# Designing a Minibinder Against a UPF0033 Domain Protein

The target is a UPF0033 domain-containing protein from Alphaproteobacteria.

Target sequence: MSADRNEHGKAEAVNEIDTRGMICPLPVLRARRALTALRPGNLLQVSCTDPAAASDFPAFCQTAGHILLESKQQDAGADWDWSHATELVFLIRRGELN

Starting binder sequence: PPHGLTEAQIALVLRTIEALGERSREAGNEEAAELVERLRRLFLEGRYEEAKETLREIREKVESEVAKDMVDLIYDRVAPHIAAMRAQ

In silico complex, binder last:
């Protein structure tokens, strides 16, 4: 790994926001704001625990013109135990703004 | 899509309207809270042109950026792509 750029290549390659613990519509609003600040083609990863996010993000991306590239569900893990929640992770490519 | 809102889009809109109303009441913004209740009714009745006008009024009365973002999210669903509305 070269030291000529930050060591957190994930932050440079994929922008991330953490919306775990938030309930609808906050995860989508946070994602909407983050995507507006990105350039078209940039990537945003969103972590959520609200089960509504599973339907909210496809609906949001479809209307806003973003591309939902990946949607996965995983256990939140033992190290995240505030509701024994399932974690939902979305990977979104920012589309053109209308 | 040739017409209408999907079930998921309707659910997102309704939850957003609820959140906007709650925030308006918590902020003591009685005028916005009344307008949001009207918005909810208009949306459920499918009266989207009146809902759009009500959304504009709400946006003028709310102060926080989060509340304005909620209004804009709802507006995108009720006044969106004219093609979807015209297909009806």
């Amino acid at each position: 790994m070269s030291a000529d750029r930050n060591e957190h290549g994930k932050a440079e390659a994929v922008n991330e926001i953490d919306t775990r613990g938030m309930i609808c519509p906050l995860p989508v609003l946070r994602a909407r704001r983050a995507l507006t600040a990105l350039r078209p083609g940039n990537l945003l990863q969103v972590s959520c625990t609200d089960p509504a996010a599973a339907s909210d993000f496809p609906a949001f991306c479809q209307t806003a013109g973003h591309i939902l590239l990946e949607s996965k569900q995983q256990d939140a893990g033992a190290d995240w135990d505030w509701s024994h929640a399932t974690e939902l992770v979305f990977l979104i490519r920012r589309g053109e703004l209308n | 899509p040739p017409h209408g809102l999907t079930e998921a889009q309707i659910a997102l809109v309704l939850r957003t309207i609820e959140a906007l109303g709650e925030r308006s009441r918590e902020a003591g913004n009685e005028e916005a809270a009344e307008l949001v209740e009207r918005l909810r009714r208009l949306f459920l009745e499918g009266r989207y042109e009146e809902a759009k006008e009500t959304l504009r009024e709400i946006r003028e009365k709310v102060e926080s950026e989060v509340a304005k973002d909620m209004v804009d999210l709802i507006y995108d669903r009720v006044a969106p792509h004219i093609a979807a509305m015209r297909a009806q």

All structures and binding outcomes here are computed predictions, not measurements.

## 1. Candidate R15F

Binding is evaluated for R15F, which is predicted to hurt it severely. In the starting design, our first template, Arg15 on binder helix 1 rests against target Cys24 and forms a salt bridge with target Asp56. Phenylalanine cannot pair with that carboxylate, which may explain why the candidate finds no reliable binding position. The change is dropped.

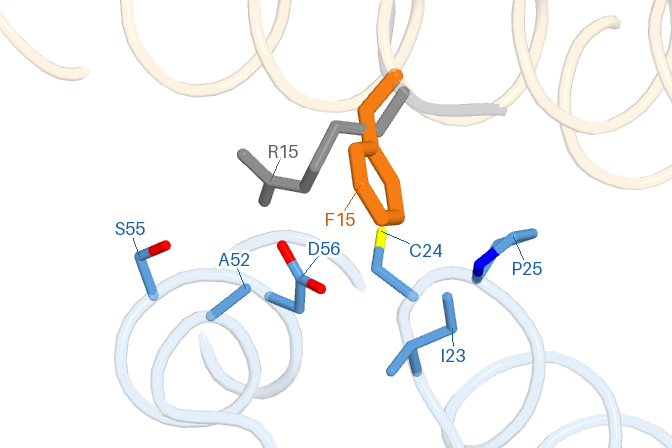
R15F overlaid on the template's pose, with the old side chain gray, the new one orange, and target residues, including Cys24 and Asp56, blue. The close-ups each come from a single predicted structure, whose polar contacts are dashed; the discussion ignores those that don't recur across predictions.

## 2. Candidate V62I/R77Y

Next to the template, V62I/R77Y is predicted to bind better. Binder position 62 lies in a loop and makes no lasting target contact with either side chain. On helix 4, Arg77 lies against target Phe60 and Thr63, whereas Tyr77 keeps only Thr63. A neutral ring may suit this uncharged patch better than arginine does, although neither change is tested alone. This candidate becomes the template.

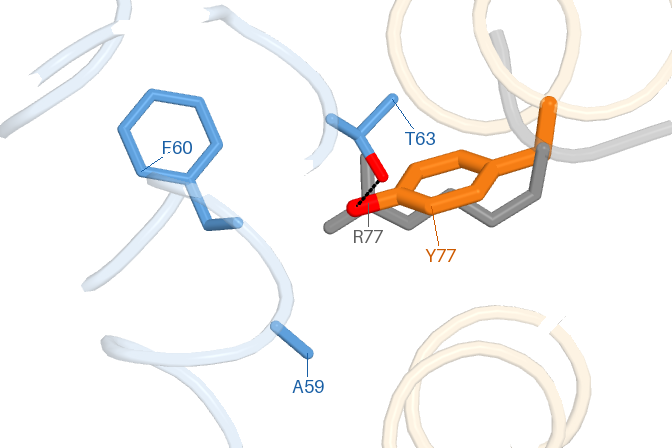
R77Y beside target Ala59, Phe60 and Thr63.

## 3. Candidate A83T/A84Y

In essence, A83T/A84Y leaves predicted binding where it is. Both alanines, near the end of binder helix 4, only graze target Thr63, and their larger replacements form no persistent contact. The template is kept.

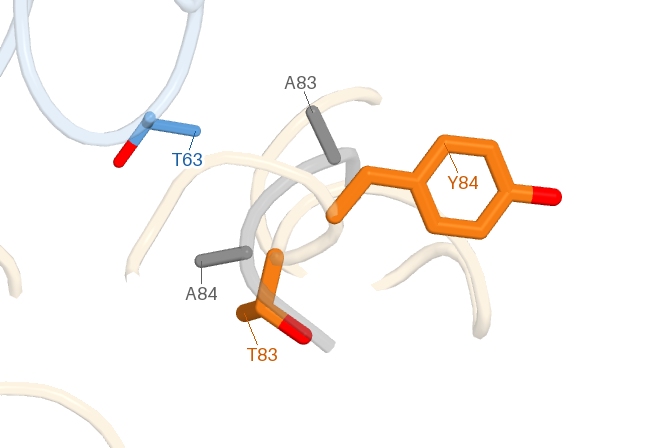
A83T/A84Y with target Thr63.

## 4. Candidate A84L

If A84L is applied to the binder, binding is expected to stay flat. Leucine gives up alanine's faint touch on target Thr63 and finds no steady partner for its extra hydrophobic surface. The change is not retained.

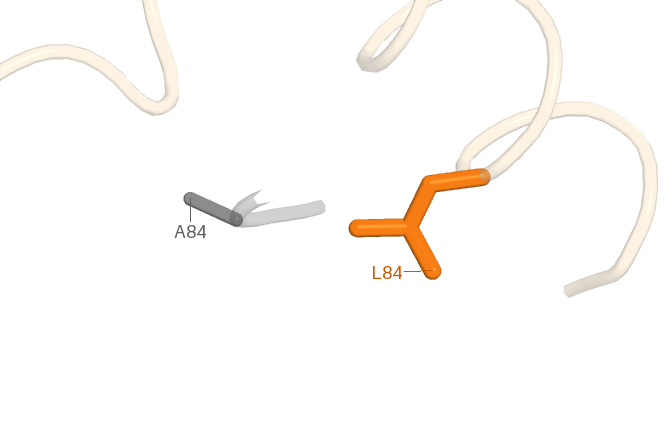
A84L, with the old binder overlaid on the new pose and no target residue close enough to draw.

## 5. Candidate T16L

The modelled interface of T16L is far worse than the template's. Thr16 on binder helix 1 sits against target Pro25. Leucine keeps that contact and also reaches target Leu29, but binder Leu73 loses its contact with target Val28. The larger side chain may disturb the fit of the neighboring helix, so an added contact need not be a gain. Thr16 stays.

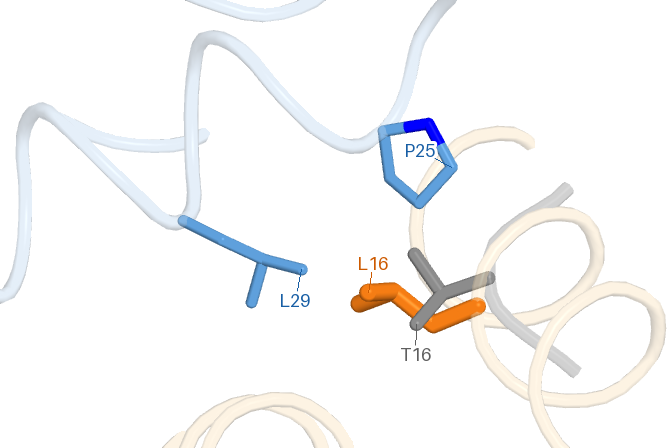
T16L beside target Pro25 and Leu29.

## 6. Candidate P1S/E34R

On evaluation, P1S/E34R neither helps nor hurts predicted binding. Position 1 at the binder's amino terminus and position 34 on helix 2 have no regular target partner before or after, which is probably why even a charge reversal is tolerated. Neither change is kept.

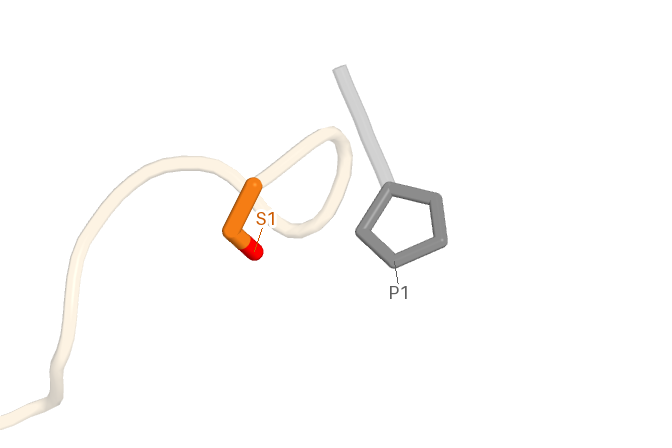
P1S, with the old binder overlaid on the new pose and no target residue within drawing range.

## 7. Candidate A79S

Compared with the template, A79S is predicted to bind about equally well. Although position 79 belongs to binder helix 4, neither alanine nor serine engages the target from there. The template stands.

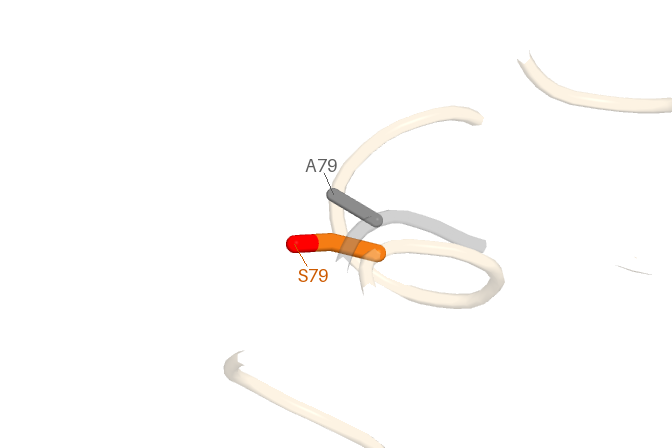
A79S, with no target residue near enough to show.

## 8. Candidate A8V/L73E

Taken together, A8V/L73E pushes predicted binding sharply downward. Binder Ala8 on helix 1 only brushes target Ser55 and Ala59, while Leu73 on helix 4 nestles against target Val28 and Leu29. The candidate yields no dependable complex. Burying a carboxylate against hydrophobic side chains is costly, making L73E the likelier cause, though A8V may contribute. Both are discarded.

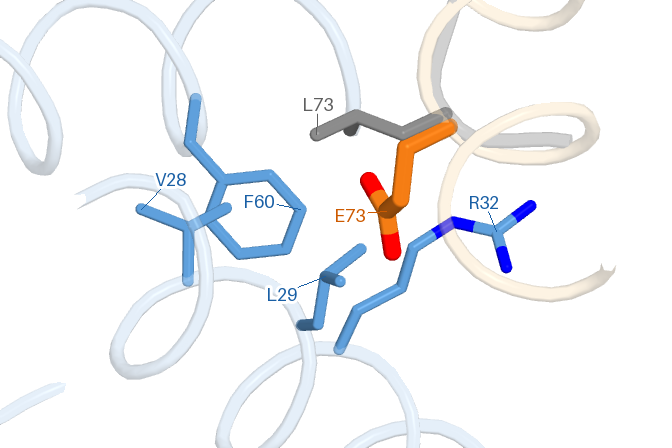
L73E overlaid on the template's pose, with target Val28, Leu29, Arg32 and Phe60.

## 9. Candidate L12Y/R15Y

If L12Y/R15Y is introduced, binding is expected to fall steeply. On the template's helix 1, Leu12 contacts target Asp56 and Phe60, and Arg15 meets target Cys24 and pairs with Asp56. With two tyrosines, the binder cannot be placed with confidence. As in R15F, a ring replaces the salt-bridging charge, and extra bulk at position 12 may compound the loss. The template is unchanged.

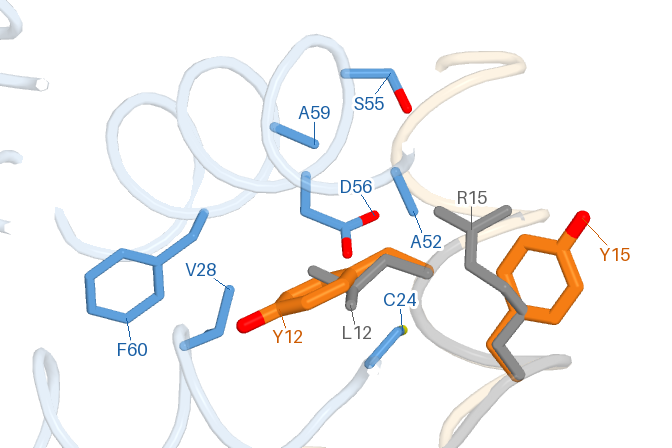
L12Y/R15Y overlaid on the template's pose, with target residues including Cys24, Asp56 and Phe60.

## 10. Candidate E45R/Y77R

The computed interface of E45R/Y77R is worse than the template's. Binder position 45, on helix 2, has no steady target contact in either form. Arg77 regains target Phe60 while keeping Thr63, so the contacts alone do not explain the decline. Because Ile62 is still present, the result suggests that tyrosine drove the gain in candidate 2, though E45R clouds the comparison. Neither change is adopted.

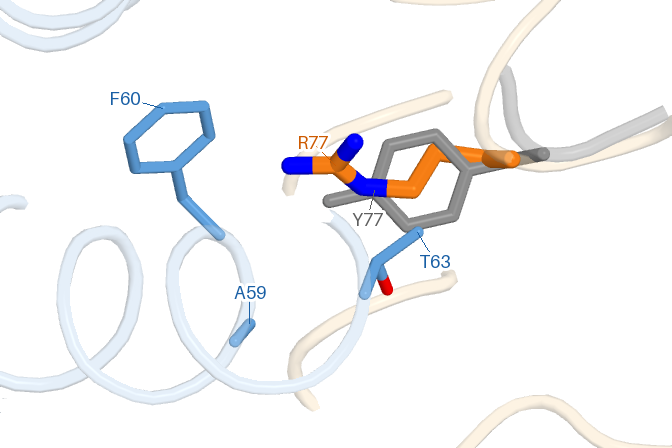
Y77R beside target Ala59, Phe60 and Thr63.

## 11. Candidate L73R/Y77W

Binding is assessed for L73R/Y77W, which is predicted to harm it greatly. In the template, Leu73 covers target Val28 and Leu29, and Tyr77 meets target Thr63; the candidate has no convincing docked arrangement. Position 73 again receives a charge, this time positive, which plausibly clashes with the hydrophobic patch. Bulky tryptophan could also be responsible. Both changes are dropped.

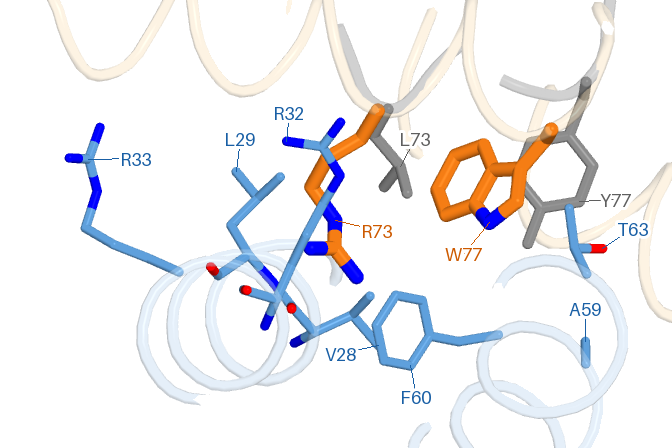
L73R/Y77W overlaid on the template's pose, with target residues including Val28, Leu29, Phe60 and Thr63.

## 12. Candidate T16V/L73M

Beside the template, T16V/L73M is predicted to bind less well. Binder Val16 still touches target Pro25, and Met73 keeps target Val28 and Leu29 while adding Arg32. However, binder Met70 loses its contact with Pro25. Even conservative changes seem able to unsettle this packing, although their separate effects are unknown. The template is retained.

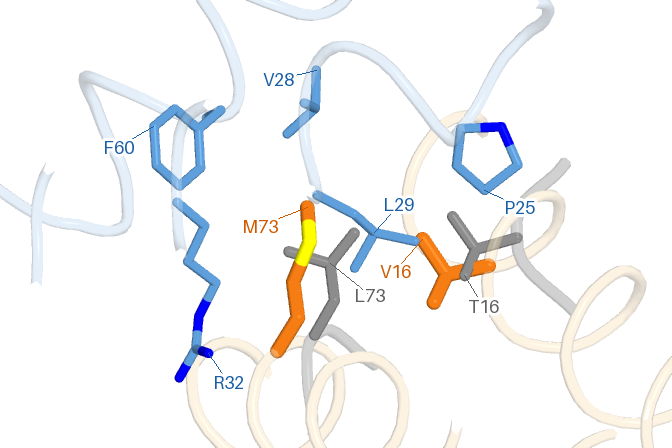
T16V/L73M with target Pro25, Val28, Leu29, Arg32 and Phe60.

## 13. Candidate Y77H

Put simply, Y77H pushes predicted binding upward. Binder Tyr77 only leans on target Thr63, whereas His77 both leans on it and forms a hydrogen bond to it. A compact polar ring appears well matched to threonine, which offers both a methyl and a hydroxyl group. This single change earns the credit, and the candidate becomes the template.

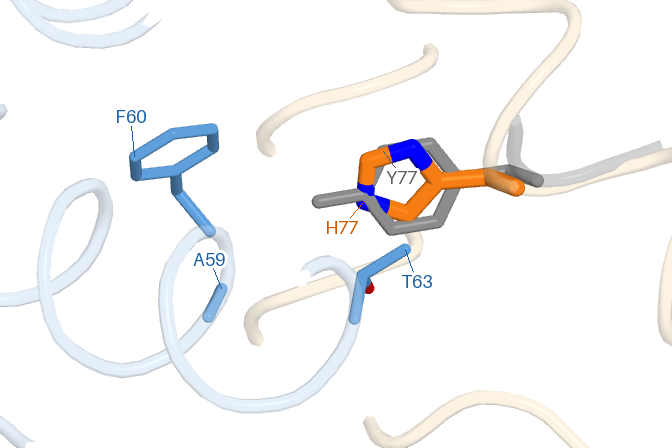
Y77H beside target Ala59, Phe60 and Thr63.

## 14. Candidate D72Y/H77Q

If D72Y/H77Q is applied, binding is expected to go down. On binder helix 4, Tyr72 settles against target Arg32, which Asp72 only skims. Gln77 preserves both the packing and the hydrogen bond with target Thr63, and binder Leu73 gains target Phe60. These contacts do not explain the decline. Losing a negative charge near Arg32, or gaining a more flexible side chain at 77, might be the cost. Neither change is kept.

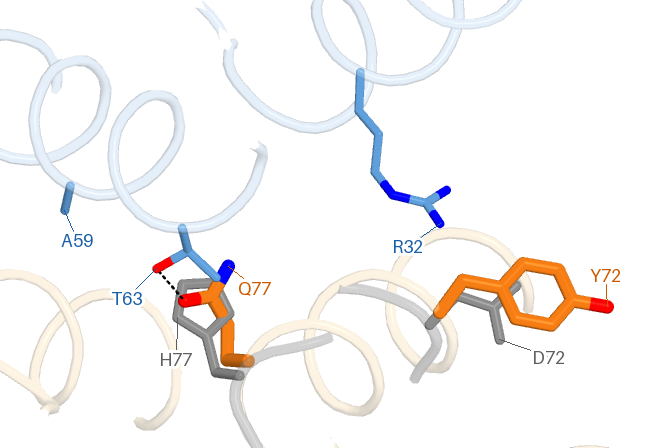
D72Y/H77Q with target Arg32, Ala59 and Thr63.

## 15. Candidate A8S

The modelled interface of A8S is about as good as the template's. Binder Ala8 lightly touches target Ser55 and Ala59, and serine makes fuller contact with Ser55 to no evident benefit. Ala8 stays.

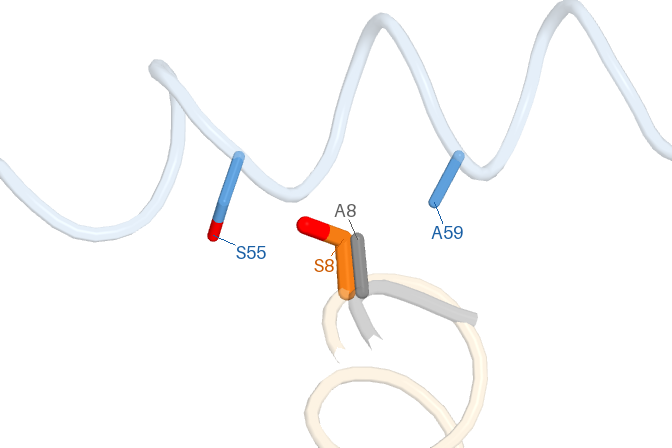
A8S beside target Ser55 and Ala59.

## 16. Candidate A11G

When evaluated, A11G neither aids nor impairs predicted binding. Position 11 on binder helix 1 holds no target contact with either residue. Glycine generally destabilizes helices, but no penalty is apparent here. The change is not carried forward.

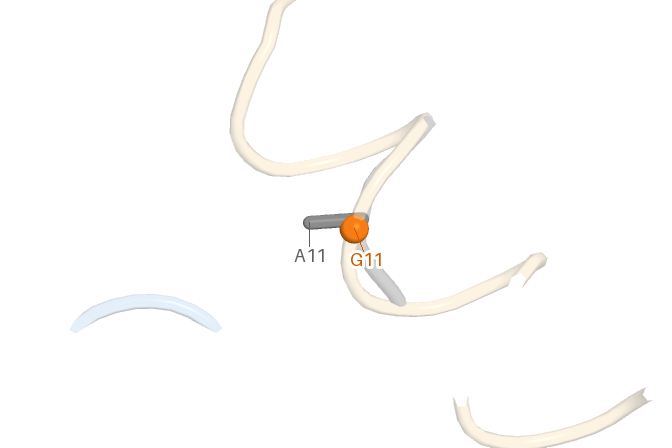
A11G, with no target residue close enough to draw.

## 17. Candidate A8G/V66I

Relative to the template, A8G/V66I is predicted to bind similarly. Before and after, binder position 8 skims target Ser55 and Ala59, and position 66 on helix 4 skims target Leu26 and Leu29. Such marginal contacts seem insensitive to small differences in size. The template stands.

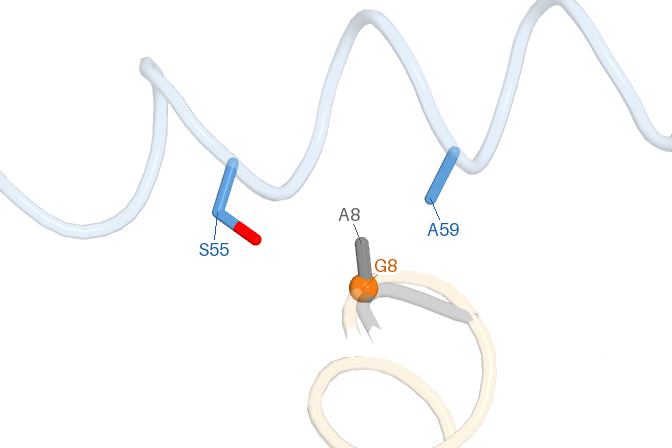
A8G beside target Ser55 and Ala59.

## 18. Candidate E65N/H77S

Overall, E65N/H77S moves predicted binding neither up nor down. On binder helix 4, Asn65 loses the salt bridge that Glu65 makes with target Arg33, and Ser77 keeps only a faint touch on target Thr63. Binder Leu73 gains target Phe60, which may compensate. Evidently neither that salt bridge nor the His77 hydrogen bond is indispensable in this combination. The changes are not adopted.

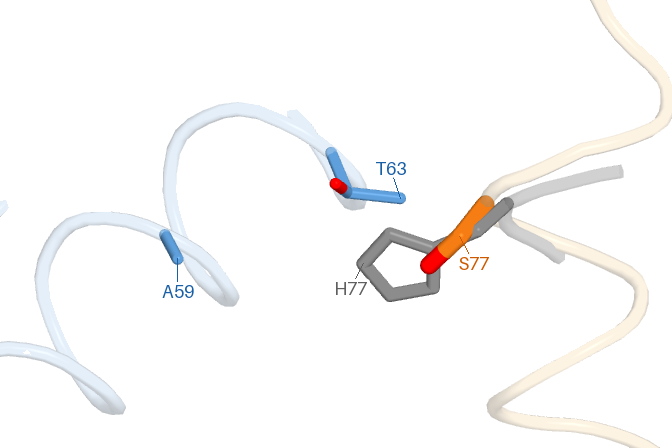
H77S beside target Ala59 and Thr63.

## The final design

The best design is candidate 13, which carries V62I/R77H relative to the start. It is predicted to bind far better than the starting binder, and its interface is modelled with confidence.

Final binder sequence: PPHGLTEAQIALVLRTIEALGERSREAGNEEAAELVERLRRLFLEGRYEEAKETLREIREKIESEVAKDMVDLIYDHVAPHIAAMRAQ

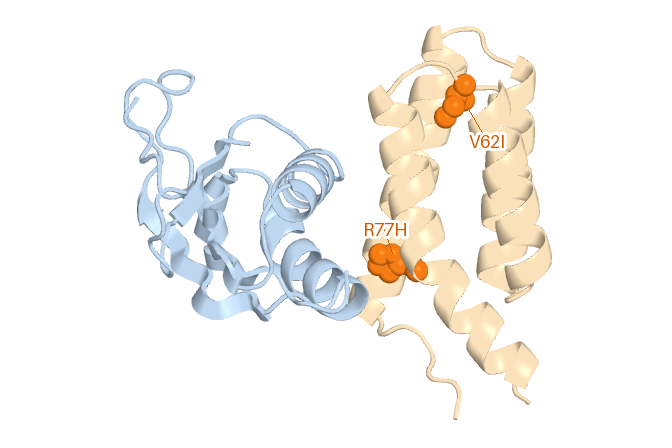
The final complex, with the target pale blue, the binder pale orange, and the V62I/R77H side chains as orange spheres.

## What this target wants from a binder

The predictions favor a closely fitted, largely nonpolar center built from binder helices 1 and 4. Binder Thr16, Ala19 and Met70 gather around target Pro25, Met70 and Leu73 cover target Leu29, and Leu73 also meets target Val28. Binder Leu12 rests on target Asp56 and Phe60.

Around this center, they favor complementary charges: binder Arg15 for target Asp56, binder Asp76 for target Arg32, and binder Asp69 and the apparently replaceable Glu65 for target Arg33. Binder Gln9 and His77 form hydrogen bonds to target Thr63. At position 77, compact, polar histidine is preferred to tyrosine and probably to arginine, while serine is tolerated alongside E65N. The roles of binder Gln9, Ala19, Asp69, Met70 and Asp76 rest on modelled contacts alone, since none is varied.

The predictions argue against an aromatic residue at binder position 15 and leucine at 16. On the evidence of paired changes, they also discourage either charge at 73. The changes tried at peripheral binder positions 1, 8, 11, 34, 66, 79, 83 and 84 bring no predicted gain.